User: The target is a type II toxin-antitoxin system RelE family toxin from Dyadobacter, possibly just one domain of it: MYKIIIGRSALKELEEVPKVSRLKIISKIDELAIEPRPSGVKKLQSSSNSYRVRVGNYRVIYQIEDLKLIVNIIKVADRKEVYRKR

The starting nanobody is: QVQLQESGGGLVQAGGSLRLSCTASGRTLSTYTVGWFRQAPGKEREFVATVFHATGYTDYADSVKGRFTISRDNAKNTVYLQMNSLKPEDTAVYYCAANRSGDGTRVGEYDYWGQGTQVTVSS

Here is the predicted structure of the unmutated complex.
């Protein structure tokens, strides 16, 4: 089982998400502790260990450190806002 | 596969406090999201609080926010609900429940349930 670490920036972003969606995102993040590469995950070309999952209208970007059994949650964003990065 | 047992219920005066315990056997609770629900006579079972298993994120019903605290002790395989500033409207049977997925606030998302413990708050 992987340990989940939520980055400070991602935590702030998550708190800005409406409660219903926020809880669904939290639930998806919990699932990553058991299976960090779920069906439908996208591996990001920008690094060797970065991944993205969708939860409703949101995307969660994270890194997997397999040797340490760590999942680092990097970003939580609306699908459209990922391109405009604030 | 996981069996849950609540304890700690009882009669208390308004303004008082109780701590409920939910202890698991068969499996460790460390991999389960645990929620507390309550049901007053003639009403549907309603969400009270949840703690997510990996993140440790907690959520509360608006009616109990600031008064109740959910916590987890994996060494004792137990989840607690600390209930402070109790009101007569908190009177209900309290159930703990466990699941591995879902948003943690709906009854249908929980696979395993305890038998419940009665909390009665007198005015």
């Amino acid at each position: 089982m992987y340990k989940i670490i939520i980055g400070r920036s991602a935590l702030k972003e998550l708190e800005e998400v409406p409660k219903v969606s926020r809880l669904k995102i939290i639930s998806k993040i919990d699932e990553l502790a058991i299976e960090p590469r779920p069906s439908g995950v996208k591996k990001l070309q920008s690094s060797s260990n970065s991944y993205r999952v969708r939860v409703g209208n949101y995307r969660v970007i994270y890194q997997i450190e397999d040797l340490k059994l760590i999942v680092n949650i990097i970003k939580v964003a609306d699908r459209k806002e990922v391109y405009r990065k604030r | 596969q996981v069996q849950l047992q609540e304890s700690g219920g009882g009669l208390v005066q308004a303004g008082g406090s109780l701590r409920l315990s939910c202890t698991a056997s068969g499996r460790t609770l460390s991999t389960y999201t645990v929620g507390w629900f309550r049901q007053a006579p003639g009403k549907e079972r309603e969400f009270v609080a949840t703690v997510f298993h990996a993140t440790g994120y907690t959520d509360y019903a608006d009616s109990v926010k600031g008064r109740f605290t959910i916590s987890r002790d994996n060494a004792k395989n137990t989840v607690y609900l600390q209930m402070n500033s109790l009101k007569p409207e908190d009177t209900a049977v309290y159930y703990c429940a466990a699941n591995r997925s879902g948003d943690g606030t709906r009854v249908g998302e929980y696979d395993y349930w305890g038998q419940g413990t009665q909390v009665t708050v007198s005015s």

Where do they meet?

Model: The site spans helical target residues from Glu15 to Ile34, strand residues Ile4 and Ile6, and Met1 in a loop. The nanobody approaches mainly through CDR2, with some help from CDR1 and CDR3. Numbering is sequential along each chain, rather than by an antibody scheme. All structures and outcomes here are model predictions, so experiments might show different effects.

User: What does T55K+D59N do?

Model: Predicted binding is far weaker, with no reliable pose. In CDR2, Thr55 lies against the target's Ile6 and Ile29 and hydrogen-bonds to its Asp30, while Asp59 forms a salt bridge with target Lys19. Putting a charge among isoleucines and removing the salt bridge could each hurt.

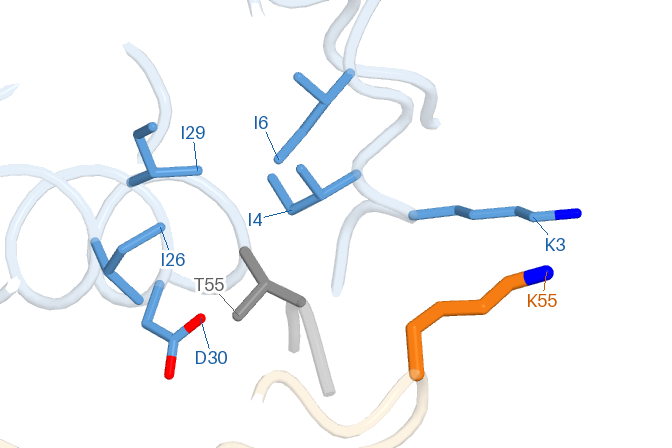
T55K is overlaid on the parent's pose near target Ile6, Ile29 and Asp30, with the old side chain gray, the new one orange and target residues blue. Here and below, any dashes link polar atoms that lie close in one sampled model; some don't hold up in repeat predictions, and the text doesn't count them.

User: And H53W+Y57F+N99L?

Model: This variant is predicted to be neutral, so the parent sequence stays. In CDR2, Trp53 keeps the backbone hydrogen bond to target Asp30 but loses the histidine's packing there. Without its hydroxyl, residue 57 trades a hydrogen bond to target Arg22 and contact with Leu23 for the greasy Ile6, Leu11 and Leu14, still touching Ile26. CDR3 position 99 makes no lasting contact either way. Elsewhere, binder Thr31 reaches target Ile34, and binder Ser101 bonds to target Glu31. These exchanges may cancel out.

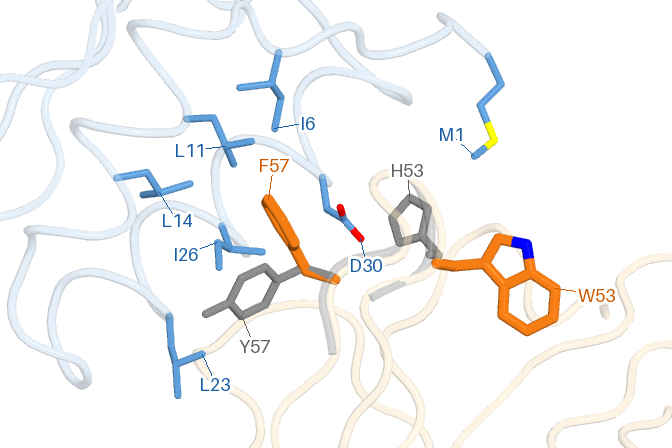
Y57F and H53W are shown with target Ile6, Leu11, Leu14, Ile26 and Asp30.

User: What about Y57F+D103A?

Model: Predicted binding is essentially unchanged, and neither mutation is kept. Phe57 settles on the same hydrophobic patch, which perhaps compensates for the lost bond to target Arg22. In CDR3, Ala103 gives up the aspartate's contact with target Leu23 and only grazes Ser27, while binder His53 adds a bond to the target's Asp30 backbone.

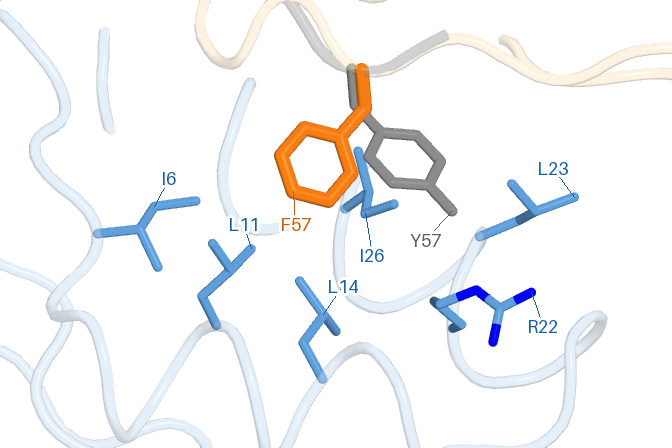
Y57F is shown among target Ile6, Leu11, Leu14, Arg22 and Ile26.

User: How does S30T+S101D+G102D fare?

Model: It comes out far behind in the prediction, and its placement is uncertain. The parent's serines, in CDR1 and CDR3, only brush the target, but Gly102 hydrogen-bonds through its backbone to target Ser27. A side chain may disturb that close approach, and the new aspartates could be repelled by target Glu31.

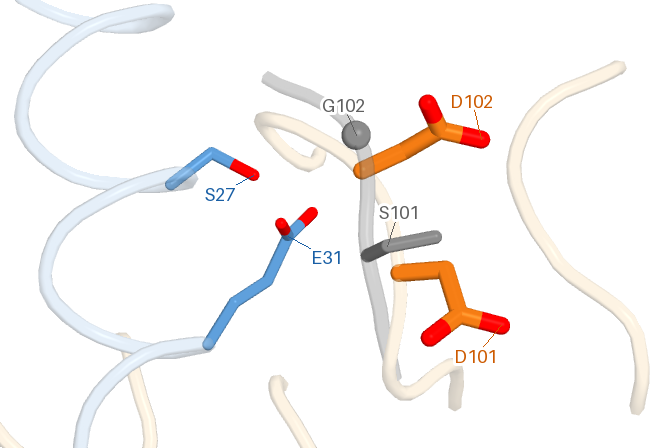
G102D and S101D appear beside target Ser27 and Glu31.

User: What happens with T31Y+D103I+T105Y?

Model: The result is a large predicted loss, with no dependable pose. Originally, CDR1's Thr31 rests on target Met1, while CDR3's Asp103 meets target Leu23 and Thr105 skims it. The replacements are bulkier and may crowd the interface, though their separate effects are unknown.

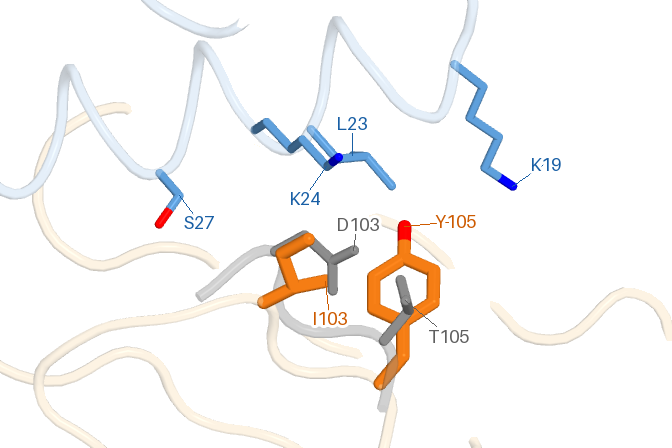
D103I and T105Y are drawn near target Lys19, Leu23, Lys24 and Ser27.

User: And D59E+S101D?

Model: Predicted binding is weaker, and the pose is unresolved. Glutamate keeps the charge that pairs Asp59 with target Lys19, but its extra length may fit poorly. Alternatively, Asp101 may again suffer from being near target Glu31.

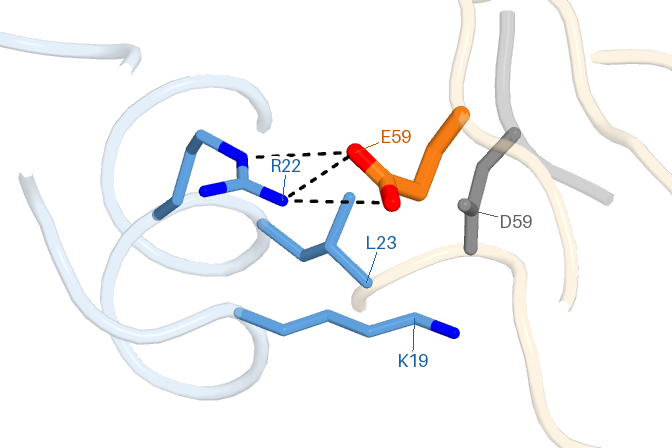
D59E is shown with target Lys19, Arg22 and Leu23.

User: What does F52T+D103E give?

Model: It is predicted to be strongly deleterious, leaving no trustworthy pose. CDR2's Phe52 covers the target helix across Leu23, Ile26, Ser27 and Asp30, a surface that threonine is probably too small to span. Glu103 also lengthens an acidic side chain beside the nonpolar target Leu23.

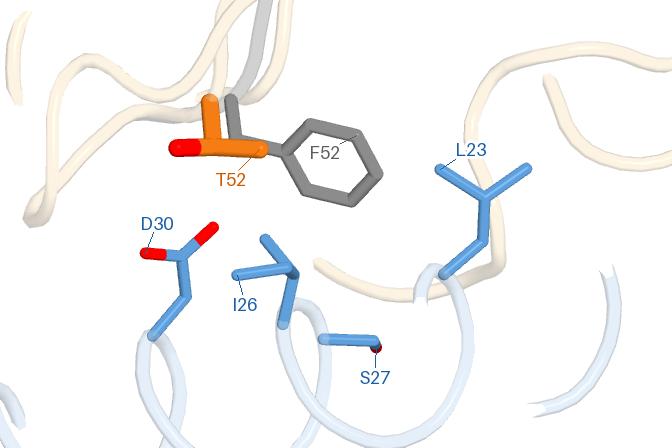
F52T faces target Leu23, Ile26, Ser27 and Asp30.

User: How about F52Y+G102T?

Model: This variant falls far behind in the prediction and has no clear placement. Tyrosine preserves the ring but adds a hydroxyl that may fit poorly against the target helix. Threonine puts a branched side chain where binder Gly102 approaches target Ser27. Either could be responsible.

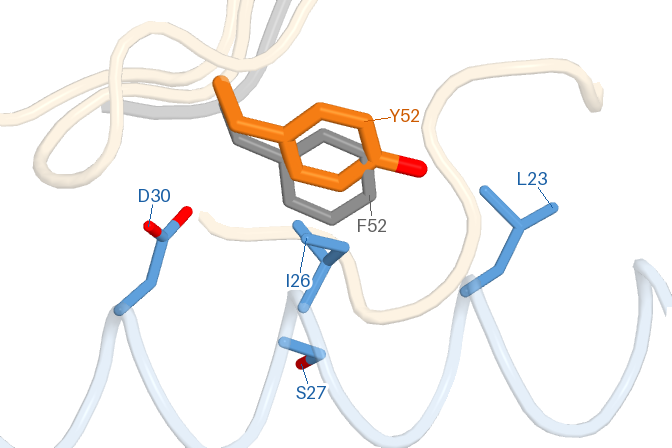
F52Y is shown against target Leu23, Ile26, Ser27 and Asp30.

User: And F52N+G102N?

Model: Predicted binding is much weaker, again without a reliable pose. A small polar amide is probably a poor substitute for the ring against target Leu23 and Ile26, and Asn102 may disturb the backbone bond to target Ser27. The starting design remains the parent sequence.

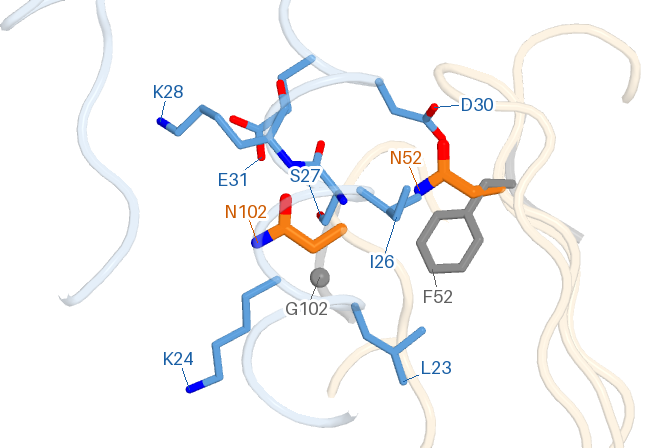
F52N and G102N are overlaid on the parent's pose near target Leu23, Ile26, Ser27 and Asp30.

User: What about T55L+D103S?

Model: This is a predicted gain, and it becomes the parent sequence. Leu55 loses the threonine's bonds to target Asp30 and contact with Ile6, resting instead on Ile4 and Ile29. Ser103 only grazes target Leu23. Meanwhile, binder Thr33 bonds to target Asp30, His53 bonds to that residue's backbone, and Ala54 reaches target Ile4. The benefit could come from this rearrangement or from removing a charge beside Leu23.

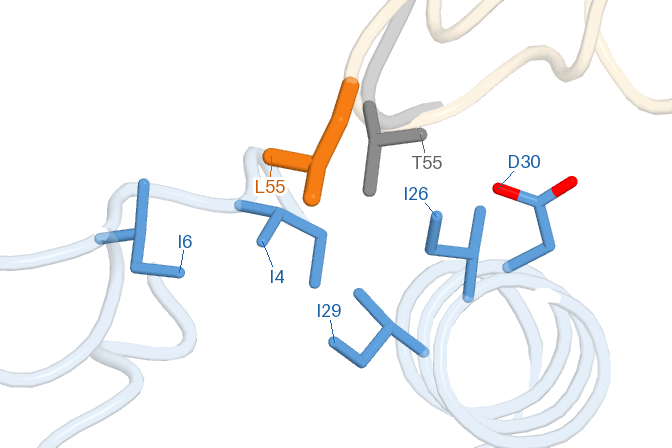
T55L is shown with target Ile4, Ile6, Ile29 and Asp30.

User: What does H53W+D59Y do on that background?

Model: It comes out behind in the prediction and is dropped. Tyr59 replaces the salt bridge to target Lys19 with a hydrogen bond and packing, but Trp53 hardly reaches target Asp30, losing the histidine's bonds there and its contact with Ile34. Binder Leu55 gains a backbone bond to Asp30, yet binder Thr31, Thr33 and Ala54 lose their holds on target Met1, Asp30 and Ile4, respectively. The large indole seems poorly seated in this setting.

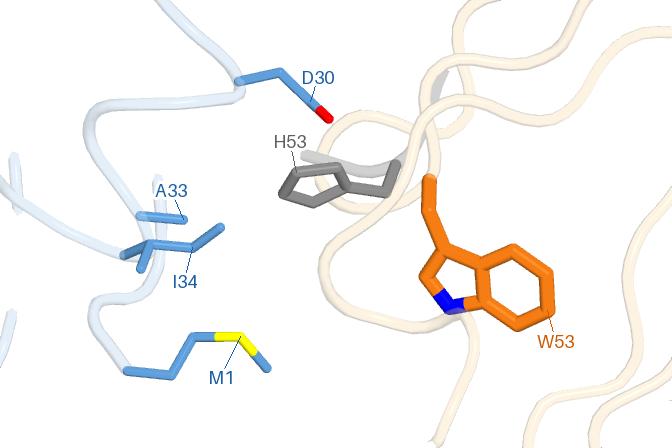
H53W appears near target Met1, Asp30, Ala33 and Ile34.

User: And L55W+Y57R?

Model: The predicted loss is large, with no credible pose. Tryptophan may be too big for the space Leu55 fills by target Ile4 and Ile29. Arg57 puts a positive charge where tyrosine bonds to target Arg22, which could cause repulsion.

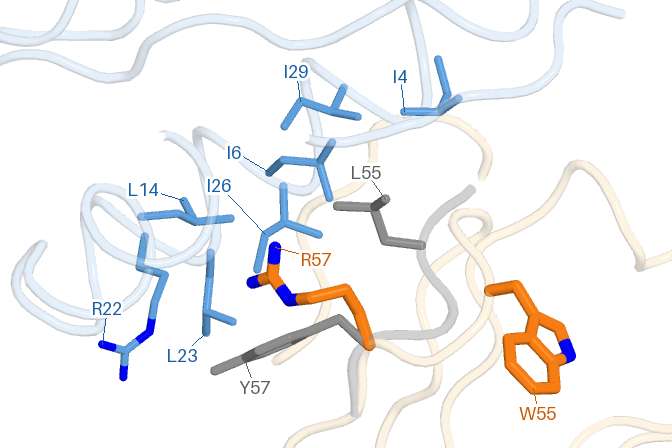
L55W and Y57R are overlaid on the parent's pose near target Ile4, Arg22, Ile26 and Ile29.

User: How does H53W+L55T+D59Y fare?

Model: Predicted binding is stronger, making this the new parent sequence. Thr55 regains side-chain and backbone bonds to target Asp30 while touching Ile4, Ile6 and Ile29. Trp53 now spreads across target Met1, Asp30, Ala33 and Ile34, keeping a backbone bond to Asp30. Tyr59 lies against target Lys19 and Leu23, and binder Tyr57 gains a bond to target Glu15. The contacts of binder Thr33 and Ala54 with target Asp30 and Ile4, respectively, are lost, but framework Lys65 no longer sits near the like-charged target Lys19.

Only position 55 distinguishes this variant from H53W+D59Y, so threonine is favored over leucine here. Its hydroxyl probably anchors the loop so that the tryptophan can settle.

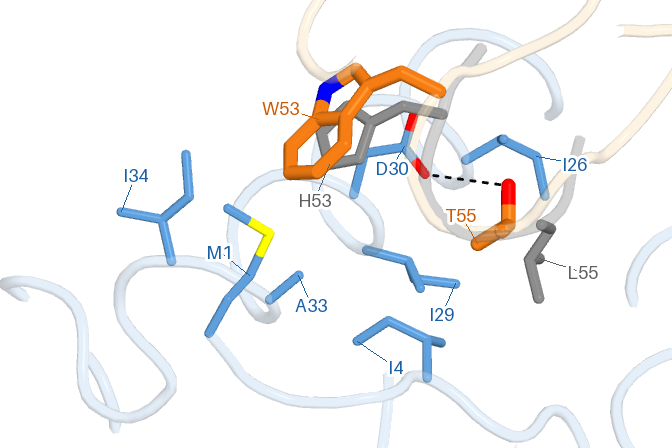
H53W and L55T are shown with target Met1, Ile4, Ile29, Asp30, Ala33 and Ile34.

User: What about T31S+Y59L+S103D?

Model: The combination is predicted to be highly deleterious. Leu59 keeps target Leu23 but loses Lys19, whose long side chain may suit an aromatic ring. Binder Ser31 shifts from grazing target Met1 to contacting Ile34, and Asp103 returns a charge near target Leu23 while scarcely touching it. Binder Phe52 and Trp53 stop packing against target Asp30, and Trp53 leaves Met1, suggesting that CDR2 loosens.

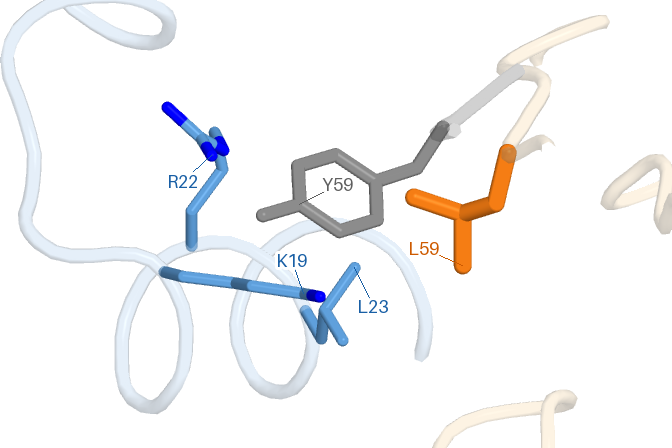
Y59L is drawn beside target Lys19, Arg22 and Leu23.

User: And T55I+S101T?

Model: Predicted binding is far weaker. Ile55 contacts target Ile4, Ile26 and Ile29 and keeps the backbone bond to Asp30, but has no hydroxyl to offer it. Binder Trp53 loses its packing on target Met1, Asp30 and Ala33, although binder Thr31 gains target Ile34. Thr101, like the serine, is only marginally in contact. This fits the idea that Trp53 depends on Thr55, without isolating it.

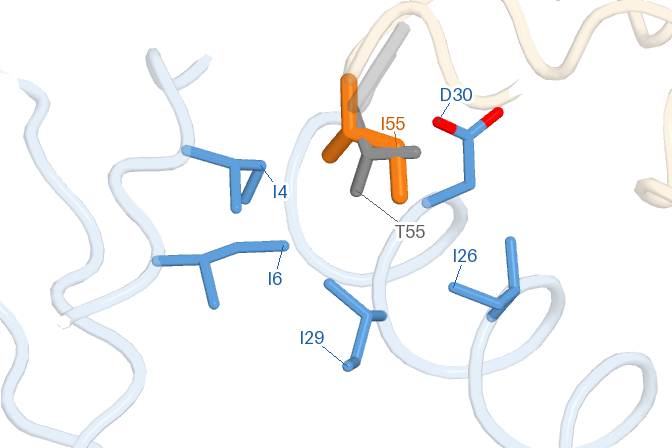
T55I is shown among target Ile4, Ile6, Ile26, Ile29 and Asp30.

User: What does Y59D+N99L+G102F give?

Model: It lands far behind in the prediction, with an uncertain pose. Asp59 removes the ring from target Lys19 and Leu23, while Phe102 adds bulk where glycine approaches target Ser27. Since Asp59 and Leu99 are tolerated in earlier designs, Phe102 is the likeliest cause.

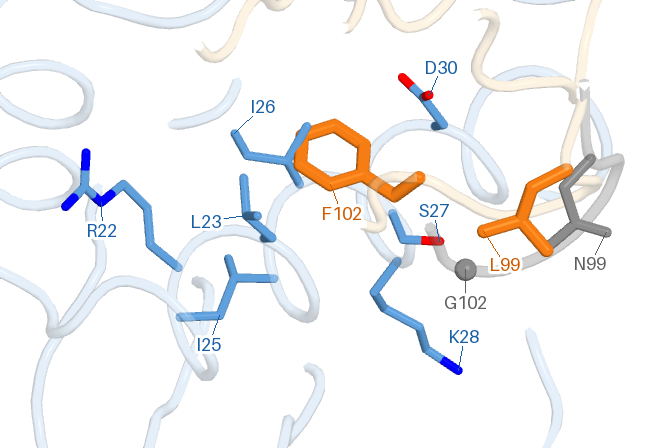
G102F and N99L are overlaid on the parent's pose near target Leu23, Ile26, Ser27 and Asp30.

User: How about F52L+S103G?

Model: This brings a large predicted loss. Leu52 touches the same target residues as phenylalanine, and Gly103 trades a faint contact with target Leu23 for a backbone bond to Ser27, so local contacts do not explain it. However, binder Thr55 loses target Ile6 and Ile29, and binder Tyr57 loses its bond to target Glu15. The ring may help position the rest of CDR2, or glycine may make CDR3 too flexible.

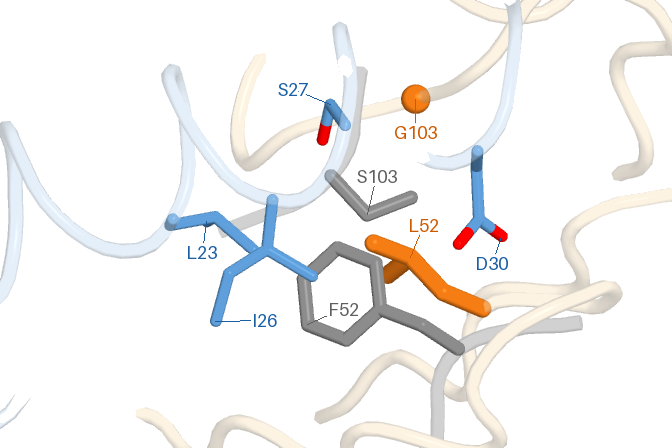
F52L and S103G are shown with target Leu23, Ile26, Ser27 and Asp30.

User: And G56M+V107P?

Model: The pair is predicted to be beneficial and is carried forward. Neither position, 56 in CDR2 or 107 in CDR3, makes lasting target contact before or after. Binder Tyr57 gains packing against target Arg22, while Trp53 leaves target Met1. The contacts offer little explanation, though replacing glycine and adding proline could both stiffen the loops.

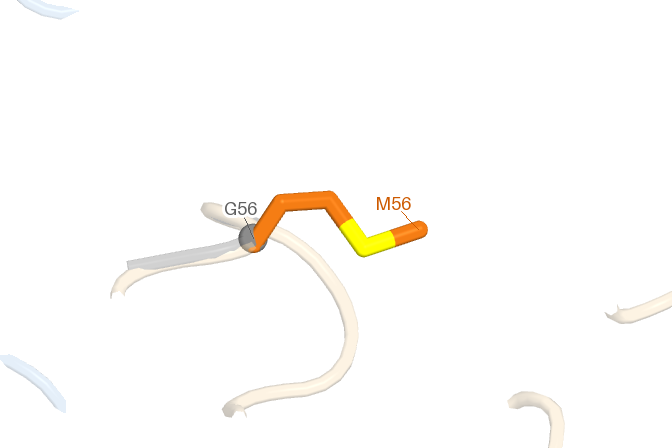
G56M is shown with no target residue close enough to draw.

User: Which design is best overall?

Model: The one just described, which carries H53W+G56M+D59Y+D103S+V107P relative to the start. Its predicted binding is far stronger than the starting design's, and its interface is modelled with confidence.

Its sequence is: QVQLQESGGGLVQAGGSLRLSCTASGRTLSTYTVGWFRQAPGKEREFVATVFWATMYTYYADSVKGRFTISRDNAKNTVYLQMNSLKPEDTAVYYCAANRSGSGTRPGEYDYWGQGTQVTVSS

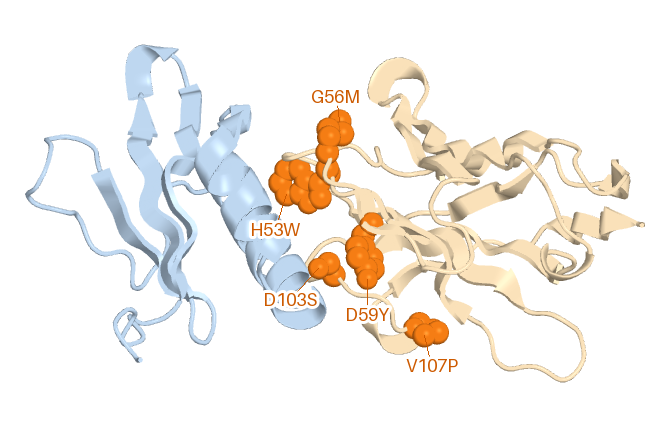
The final complex has the target in pale blue, the binder in pale orange and side chains that differ from the start as orange spheres.

User: What does this target want from a binder?

Model: The predictions favor a CDR2 that combines hydrophobic packing with hydrogen bonds to target Asp30. On the binder, that means Phe52 across the helix, the backbones of residues 53 to 55 bonding to Asp30, and Thr55 offering a hydroxyl while fitting against target Ile4, Ile6 and Ile29. Trp53 covers target Ala33 and Ile34, and does better with Thr55 than with Leu55.

Position 57 suits an aromatic ring: tyrosine bonds to target Glu15 and Arg22, while phenylalanine appears tolerated in the starting background. Tyr59 lies along target Lys19 and Leu23 without needing a salt bridge. In CDR3, the predictions favor Gly102 against target Ser27 and a small, uncharged Ser103, which ends up bonding to the target's Leu23 backbone. Met56 and Pro107 help as a pair, apparently indirectly.

The predictions argue against replacing binder Phe52 or Gly102, putting lysine or tryptophan at 55, arginine at 57, or aspartate at 101. Each of these appears only alongside other mutations, so the individual cautions remain inferences.